Client: A histidine stands out at this site, on a target loop between a helical patch and a group of strands. The target is carbon-monoxide dehydrogenase (acceptor), possibly just one domain of it, and the binder is a nanobody, numbered sequentially along its chain.

Target sequence: MEKTTIPPEVMVSVTINGEVRQAPAEPRTLLAYFIRDTLGLTGTHVGCDTTSCGACTVLLDGVPVKSCTVLAVQANGHQIETVEGLEHDGRLHPLQQAFWDNHGLQCGFCTPGMLMTTTALLRRKLDVTEDEVRRAISGNLCRCTGYVNIVKAVLDARQRMKEEKAEV

Starting nanobody: QVQLVESGGGLVRPGGSLRLSCAASGSISSINTMGWYRQAPGKQRELVARIDSNGPAIYADSVKGRFTISRDNAKNAVYLQMNSLKPEDTAVYYCNALVKRYFWENYWGQGTQVTVSS

The two are predicted to dock like this:
């Protein structure tokens, strides 16, 4: 037992889902595990051995990244969004509701990453075409849910968001 | 539709102090956090300090102990007291507000130049 050896840790400061958080992390700690294990936000999934599936997708400064390919220390001083942060004024985000209504939530494993990817897309451009949605989600593998249903859900969310904007 | 206006930048000698101010206007009822970032020539924009509506605050390691962020929720303003300034603090300082609407949205001021030179 090595009582005198303490793993080196550095303080990582982030704004995650609109909250300022600060916690220690080892330099080699992956962002996905910092989010899940240190910050307690377990909605982000780590799904593959090779980082190829995109299940771990989060937004770093609004940009979709595979959190299993980013070190926690690299996120220091940045803003992170995870699936837990999609709620708007106490309601599910239109994208979450549309995924539910269009059967985009079959097994649920790929859903957090897919929601993050499509959130970034709709933030960048609300009036997206079917082809733009297909291209945006091409980096997220989902074996349980057909991409057709995900495309339908995003286009449905687009319409819901346009209608809510008009009613304001 | 949050507008941020910075003030308080300028030229100061090493060891000096400046106080930056930033006032938010517009649709301000939903501002979650406010903060200060800076960008030196040839470098990426970096966090200096951020503060939640009820504090707590976080600071970059390079400014900890020298800079203090504070917030006046009644005025929707954020302040950065910068003490013991060093030449490496030279940068354009940007005010930031993070707002929740459908998405988390960042609003940025136009920036104020801080120059620390002997």
């Amino acid at each position: 037992m090595e009582k005198t050896t303490i793993p080196p840790e550095v303080m990582v400061s982030v704004t995650i889902n609109g909250e300022v958080r600060q916690a220690p992390a080892e330099p080699r700690t992956l962002l996905a595990y910092f989010i899940r294990d240190t910050l307690g936000l377990t909605g982000t999934h780590v799904g593959c051995d090779t980082t190829s599936c995109g299940a771990c997708t989060v937004l770093l400064d609004g940009v979709p990244v595979k959190s299993c390919t980013v070190l926690a220390v690299q996120a220091n001083g940045h803003q992170i969004e995870t699936v837990e942060g999609l709620e708007h004024d106490g309601r599910l985000h239109p994208l979450q509701q549309a995924f539910w209504d269009n059967h985009g939530l079959q097994c649920g494993f790929c859903t957090p990453g897919m929601l993050m990817t499509t959130t970034a897309l709709l933030r960048r451009k609300l009036d997206v075409t079917e082809d733009e949605v297909r291209r945006a989600i091409s980096g997220n593998l989902c074996r349980c849910t057909g991409y057709v249903n995900i495309v339908k859900a995003v286009l449905d969310a687009r319409q819901r968001m346009k209608e809510e904007k008009a009613e304001v | 539709q949050v507008q941020l206006v910075e003030s308080g930048g300028g030229l100061v000698r090493p060891g000096g102090s400046l106080r930056l101010s930033c006032a938010a206007s517009g649709s301000i009822s939903s501002i979650n956090t406010m903060g200060w970032y800076r960008q030196a020539p040839g470098k990426q924009r970096e966090l200096v300090a951020r503060i939640d509506s009820n504090g707590p605050a976080i600071y970059a390691d390079s400014v900890k102990g020298r800079f203090t962020i504070s917030r006046d929720n009644a005025k929707n303003a954020v302040y950065l007291q910068m003490n013991s300034l060093k030449p490496e603090d030279t940068a354009v300082y940007y005010c930031n507000a993070l707002v929740k609407r459908y998405f988390w949205e960042n609003y940025w001021g136009q920036g104020t130049q801080v120059t620390v030179s002997s």

Consultant: That is the target's His93, which the nanobody's CDR3 loop meets while CDR2 lies against the strands. Every structure here is predicted, and every verdict on binding is inferred from those structures without measurement.

Client: Each step is compared with the best design so far, for now the starting one. Could Ile58Ala weaken the interaction?

Consultant: Yes, it likely weakens it greatly. In CDR2, Ile58 rests against the target's Ser13, Val20 and Gln22, and with alanine no reliable pose emerges. A methyl group is probably too small to cover that surface.

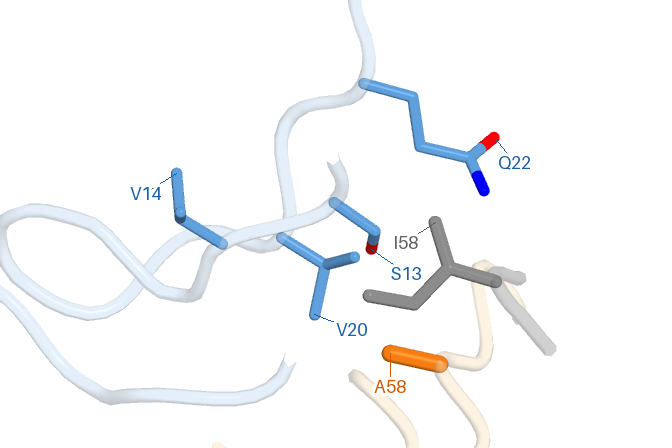
Ile58Ala near target Ser13, Val20 and Gln22, with the old side chain gray, the new one orange and target residues blue. Dashes in these pictures mark polar contacts in a single prediction; the description keeps to bonds found in a majority of the models.

Client: Explain what Asn32Thr/Tyr59Thr/Trp104Lys does to binding.

Consultant: It is predicted to impair binding severely, leaving the nanobody's placement uncertain. Asn32 in CDR1 only grazes target Gly18, and Tyr59 in CDR2 has no lasting contact, but Trp104 in CDR3 lies against target Asn17, Gly18 and Glu81. Trading its broad ring for a flexible, charged chain is the likeliest cause, though the swaps aren't separated.

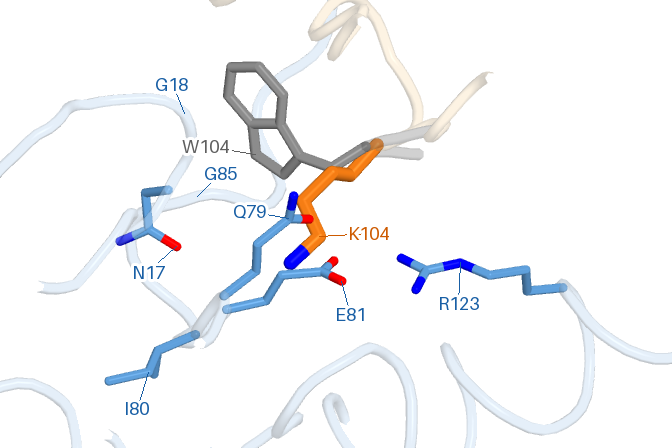
Trp104Lys laid onto the earlier design's pose, near target Asn17, Gly18 and Glu81.

Client: Does Leu98Ile push affinity up or down?

Consultant: Far down, by prediction, with no dependable pose. Leu98 in CDR3 merely brushes target Thr15, Gly18 and Gln79, which hardly explains such a drop. Isoleucine branches closer to the backbone and might alter how the loop sits.

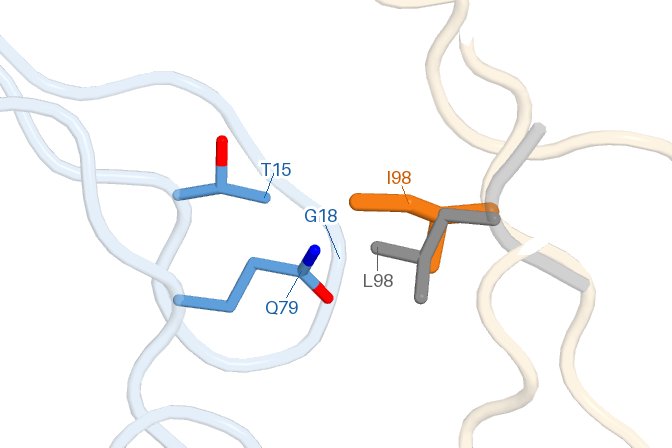
Leu98Ile near target Thr15, Gly18 and Gln79.

Client: What outcome do you expect from Arg50Lys?

Consultant: Binding is likely much impaired. Arg50 in CDR2 hydrogen-bonds to target Thr15, whereas the lysine variant finds no convincing position on the target. Lysine retains the charge, so charge alone seems insufficient here.

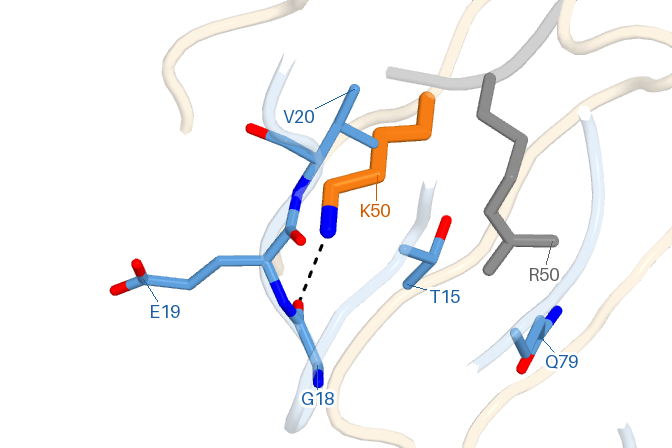
Arg50Lys near target Thr15, Val20 and Gln79.

Client: Briefly, Asp52Phe and binding?

Consultant: A large predicted loss, with the pose unresolved. Asp52 in CDR2 sits against target Val20 and hydrogen-bonds to its backbone. A phenyl ring cannot make that bond and may crowd the strand.

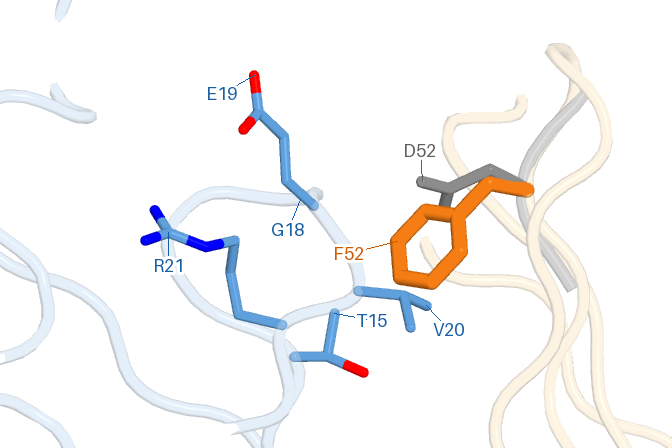
Asp52Phe laid onto the earlier design's pose, near target Glu19, Val20 and Arg21.

Client: Could Tyr59Arg weaken the interaction?

Consultant: Unlikely; it should strengthen it. Neither tyrosine nor arginine at this CDR2 position keeps a steady contact with the target, so the contacts don't explain the gain. Arg59 is carried forward in the best design so far.

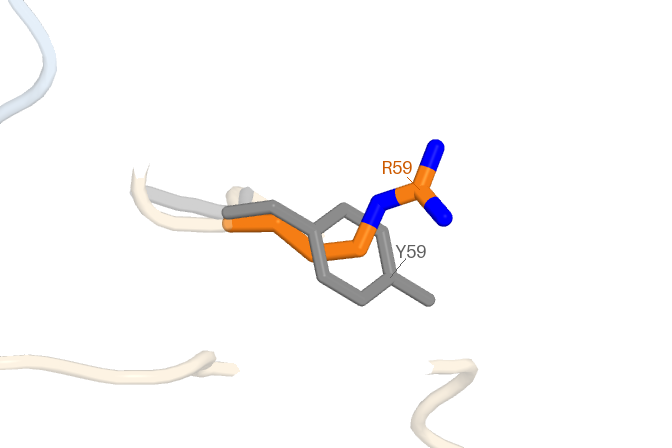
Tyr59Arg, with no target residue close enough to be drawn.

Client: With Arg59 in place, explain what Leu98Ile does.

Consultant: It again impairs predicted binding severely. Leu98 now rests against target Gln79, and with isoleucine the complex cannot be placed reliably. The changed branching may disturb that fit.

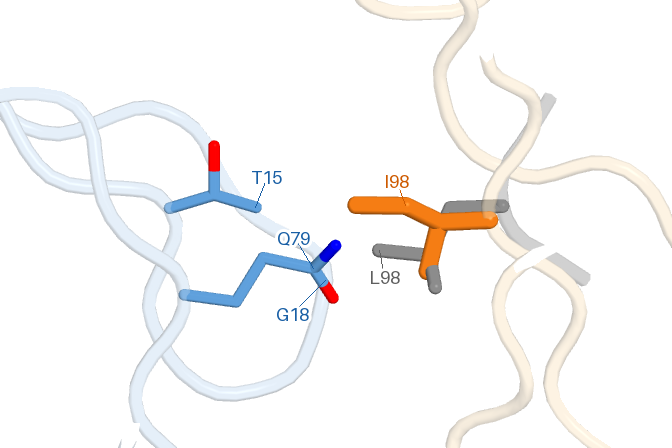
Leu98Ile in the Arg59 design, near target Thr15, Gly18 and Gln79.

Client: And does Arg50Lys push affinity up or down in that design?

Consultant: Steeply down, the predictions say. Arg50 still hydrogen-bonds to target Thr15, and lysine still yields no trustworthy pose. Arg59 doesn't make this swap tolerable.

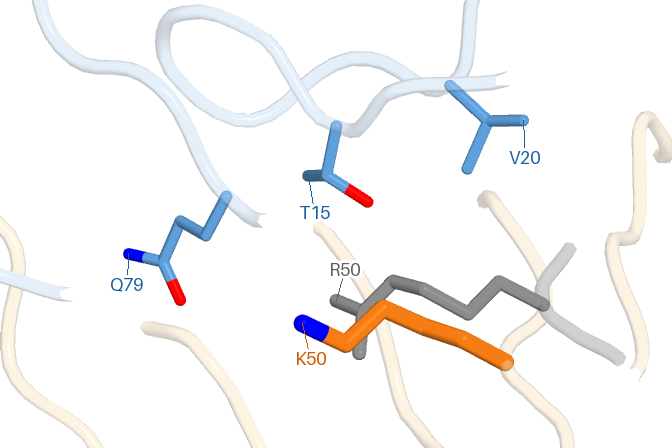
Arg50Lys in the Arg59 design, near target Thr15, Val20 and Gln79.

Client: What do you expect from Arg50Lys/Leu98Ile/Tyr102Ile?

Consultant: Binding is likely improved, and all three swaps join the best design so far. Lys50 keeps the hydrogen bond to target Thr15, while Ile98 only skims Thr15, Gly18 and Gln79. In CDR3, Tyr102 lay against target Pro94, Met161 and Glu164, hydrogen-bonding to the last. Ile102 gives up Pro94 and Glu164, nestles against His93 and Met161, and preserves the hydrogen bond from its own backbone to His93. The nanobody's framework Tyr37 also gains a hydrogen bond to target Gln79.

Two of these swaps fare badly alone, so context matters. A compact residue at 102 may let the nanobody settle differently, but this step cannot assign the credit.

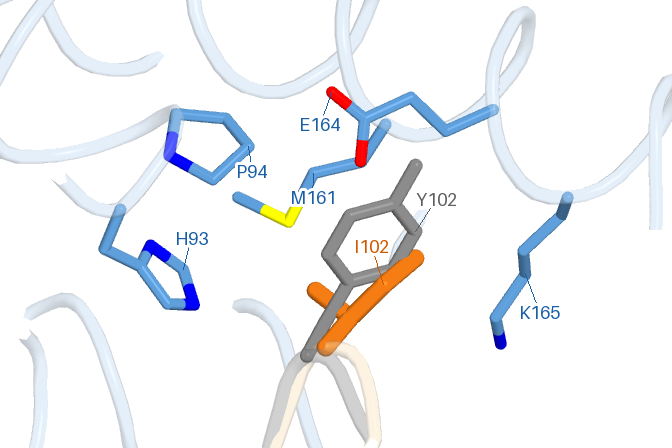
Tyr102Ile near target His93, Pro94, Met161 and Glu164.

Client: Briefly, Phe103Gln and binding?

Consultant: It is expected to impair it badly, and no clear pose remains. Phe103 in CDR3 fits among target His93, Thr119, Leu122, Arg123 and Met161. That pocket offers considerable nonpolar surface, which a polar amide probably fills poorly.

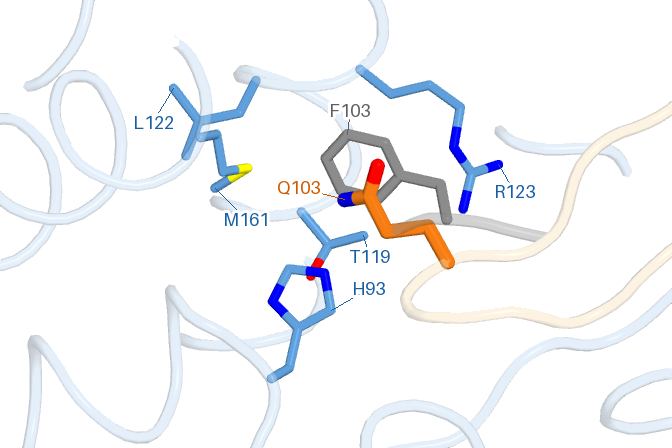
Phe103Gln laid onto the earlier design's pose, near target His93, Leu122 and Met161.

Client: Could Ile58Ser/Phe103Glu/Asn106Leu weaken the interaction?

Consultant: Yes, likely by a wide margin, with the docking left in doubt. Serine offers less surface to target Val20 and its neighbours, and glutamate brings a charge to the pocket by Leu122 and Met161. Leucine cannot reproduce the hydrogen bond from CDR3's Asn106 to target Gln79. Any of these could contribute.

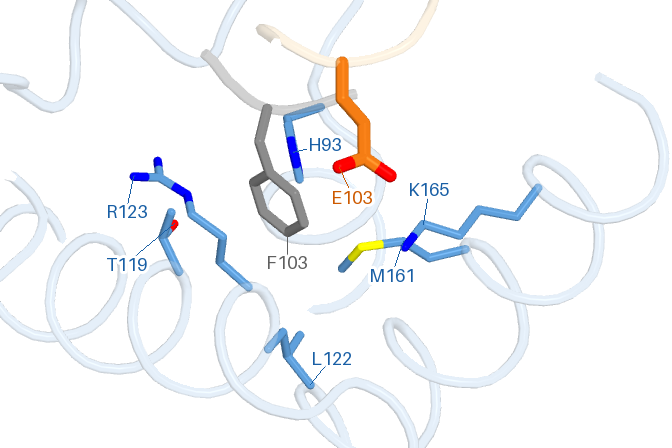
Phe103Glu laid onto the earlier design's pose, near target Leu122, Arg123 and Met161.

Client: Explain what Ile58Thr does to binding.

Consultant: It sharply impairs modelled binding, and the nanobody has no secure placement. Threonine branches like isoleucine but is shorter and polar. Together with the alanine result, this suggests that target Ser13, Val20 and Gln22 need a larger nonpolar partner.

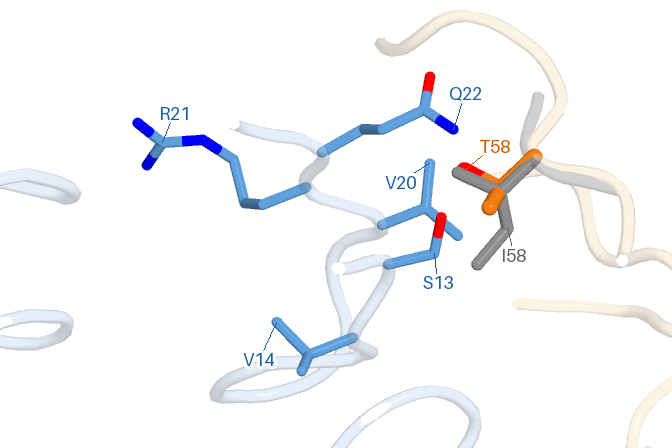
Ile58Thr laid onto the earlier design's pose, near target Ser13, Val20 and Gln22.

Client: What's your view on Pro56Val: affinity up or down?

Consultant: Down, in the prediction, though a pose survives. Pro56 in CDR2 just reaches target Val20; valine presses against it, and the nanobody's Asn32 gains contact with target Gly18. But Tyr37 loses its hydrogen bond to target Gln79, and Asp52 loses contact with target Glu19. Proline's rigidity may help position the loop, so it stays.

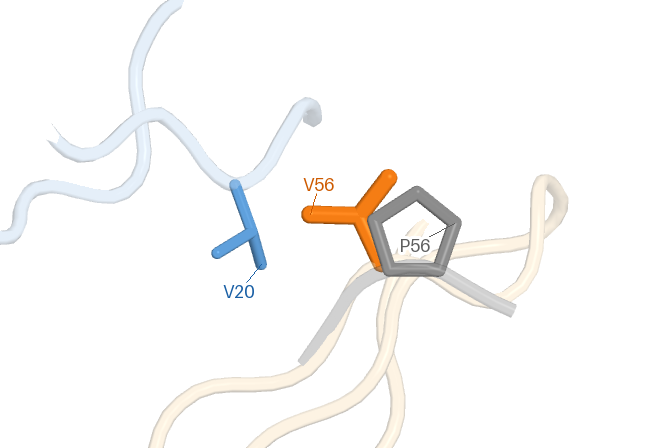
Pro56Val beside target Val20.

Client: What is the expected outcome of Asp52Glu/Ile58Val/Lys100Tyr?

Consultant: Binding is likely far weaker, with no credible pose. Glutamate lengthens the side chain that bonds to target Val20's backbone, and valine shortens the one covering Ser13, Val20 and Gln22. In CDR3, Lys100 lies along target His88 and hydrogen-bonds to the backbone of Gly85 and Leu86, an arrangement tyrosine would struggle to copy. The blame can't be divided.

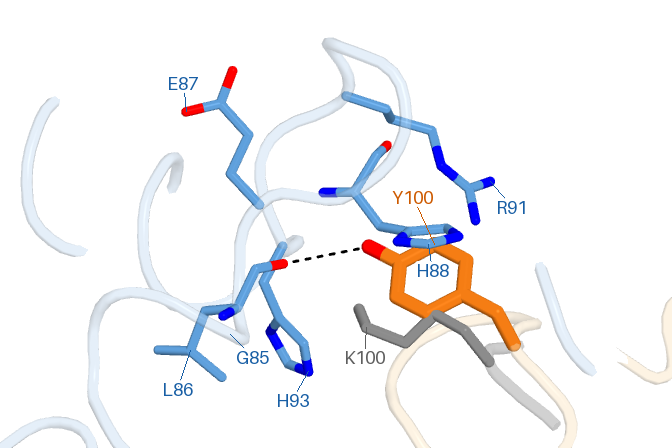
Lys100Tyr near target Gly85, Leu86 and His88.

Client: Briefly, Ile102Tyr and binding?

Consultant: It impairs it heavily in the prediction. Ile102 sits against target His93 and Met161, and restoring tyrosine leaves the pose undetermined. This isolates position 102: alongside Lys50 and Ile98, isoleucine is strongly preferred. Tyrosine is accommodated with Arg50 and Leu98, so the preference seems to depend on the rest of the interface.

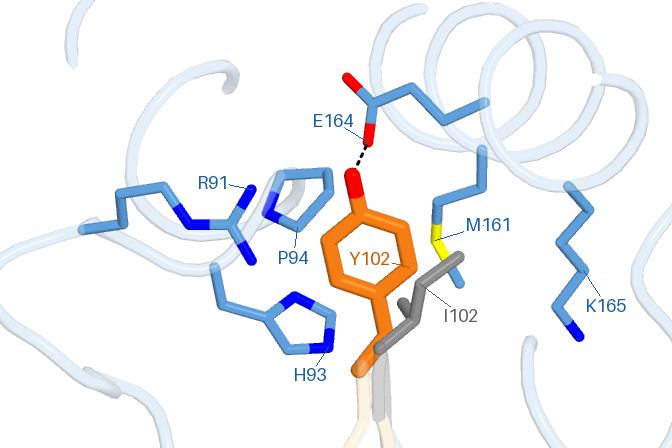
Ile102Tyr near target His93, Met161 and Glu164.

Client: Could Lys50Ser weaken the interaction?

Consultant: Unlikely; it should strengthen it, and serine is kept. Lys50's hydrogen bond to target Thr15 disappears, and Ser50 only lightly touches Thr15 and Val20. That bond is evidently dispensable in this design. A small residue may ease the fit, though the contacts don't establish why.

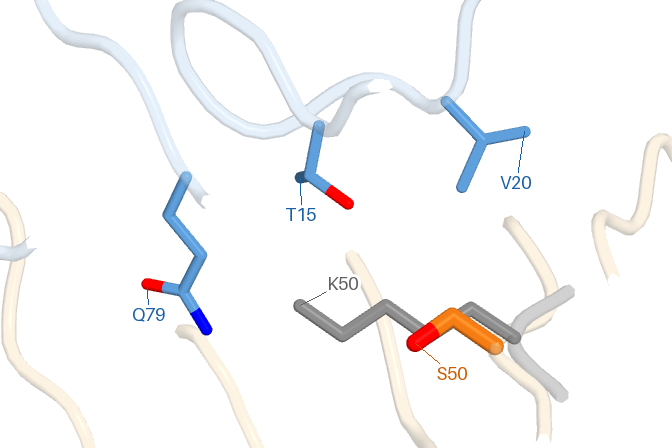
Lys50Ser near target Thr15, Val20 and Gln79.

Client: Which design comes out best overall?

Consultant: That last one, carrying Arg50Ser/Tyr59Arg/Leu98Ile/Tyr102Ile. It is predicted to bind far better than the start, with moderate confidence in the modelled interface.

Final nanobody: QVQLVESGGGLVRPGGSLRLSCAASGSISSINTMGWYRQAPGKQRELVASIDSNGPAIRADSVKGRFTISRDNAKNAVYLQMNSLKPEDTAVYYCNAIVKRIFWENYWGQGTQVTVSS

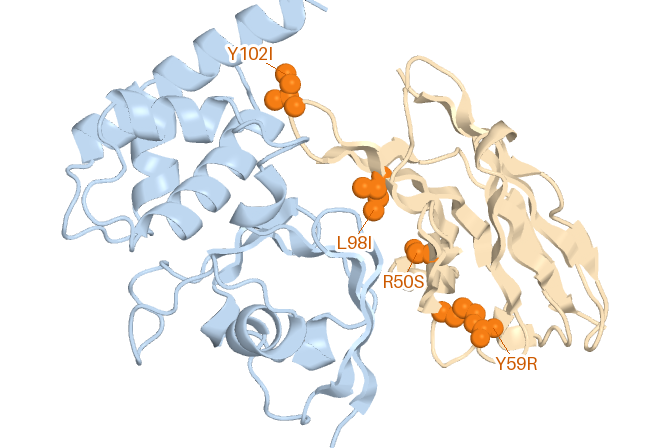
The whole final complex, with the target pale blue, the nanobody pale orange and side chains that differ from the start as orange spheres.

Client: So what does this target want from a binder?

Consultant: The predictions favor nonpolar side chains at two patches. By the target's helices, Phe103 fills the pocket of His93, Thr119, Leu122, Arg123 and Met161, with Ile102 alongside. On the strands, Ile58 covers Ser13, Val14, Val20 and Gln22. The broad ring of Trp104 lies against target Asn17, Gly18 and Glu81.

They also favor polar groups that meet the target's backbone: Asp52 at Val20, Lys100 at Gly85 and Leu86, and Thr33 at Gly18. The nanobody's Tyr37 and Asn106 hydrogen-bond to target Gln79, with Ile98 resting against it. The cases for Lys100, Trp104 and Asn106 rest on contacts and combined swaps, and those for Thr33 and Tyr37 on contacts alone. Pro56, Arg59 and, in this setting, a small Ser50 are favored despite little direct contact.

The predictions argue against smaller or polar residues at 58, polar ones at 103, a bulky ring at 52 and valine at 56. They also disfavor Lys50 or Ile98 while Tyr102 remains, so those positions are best judged together.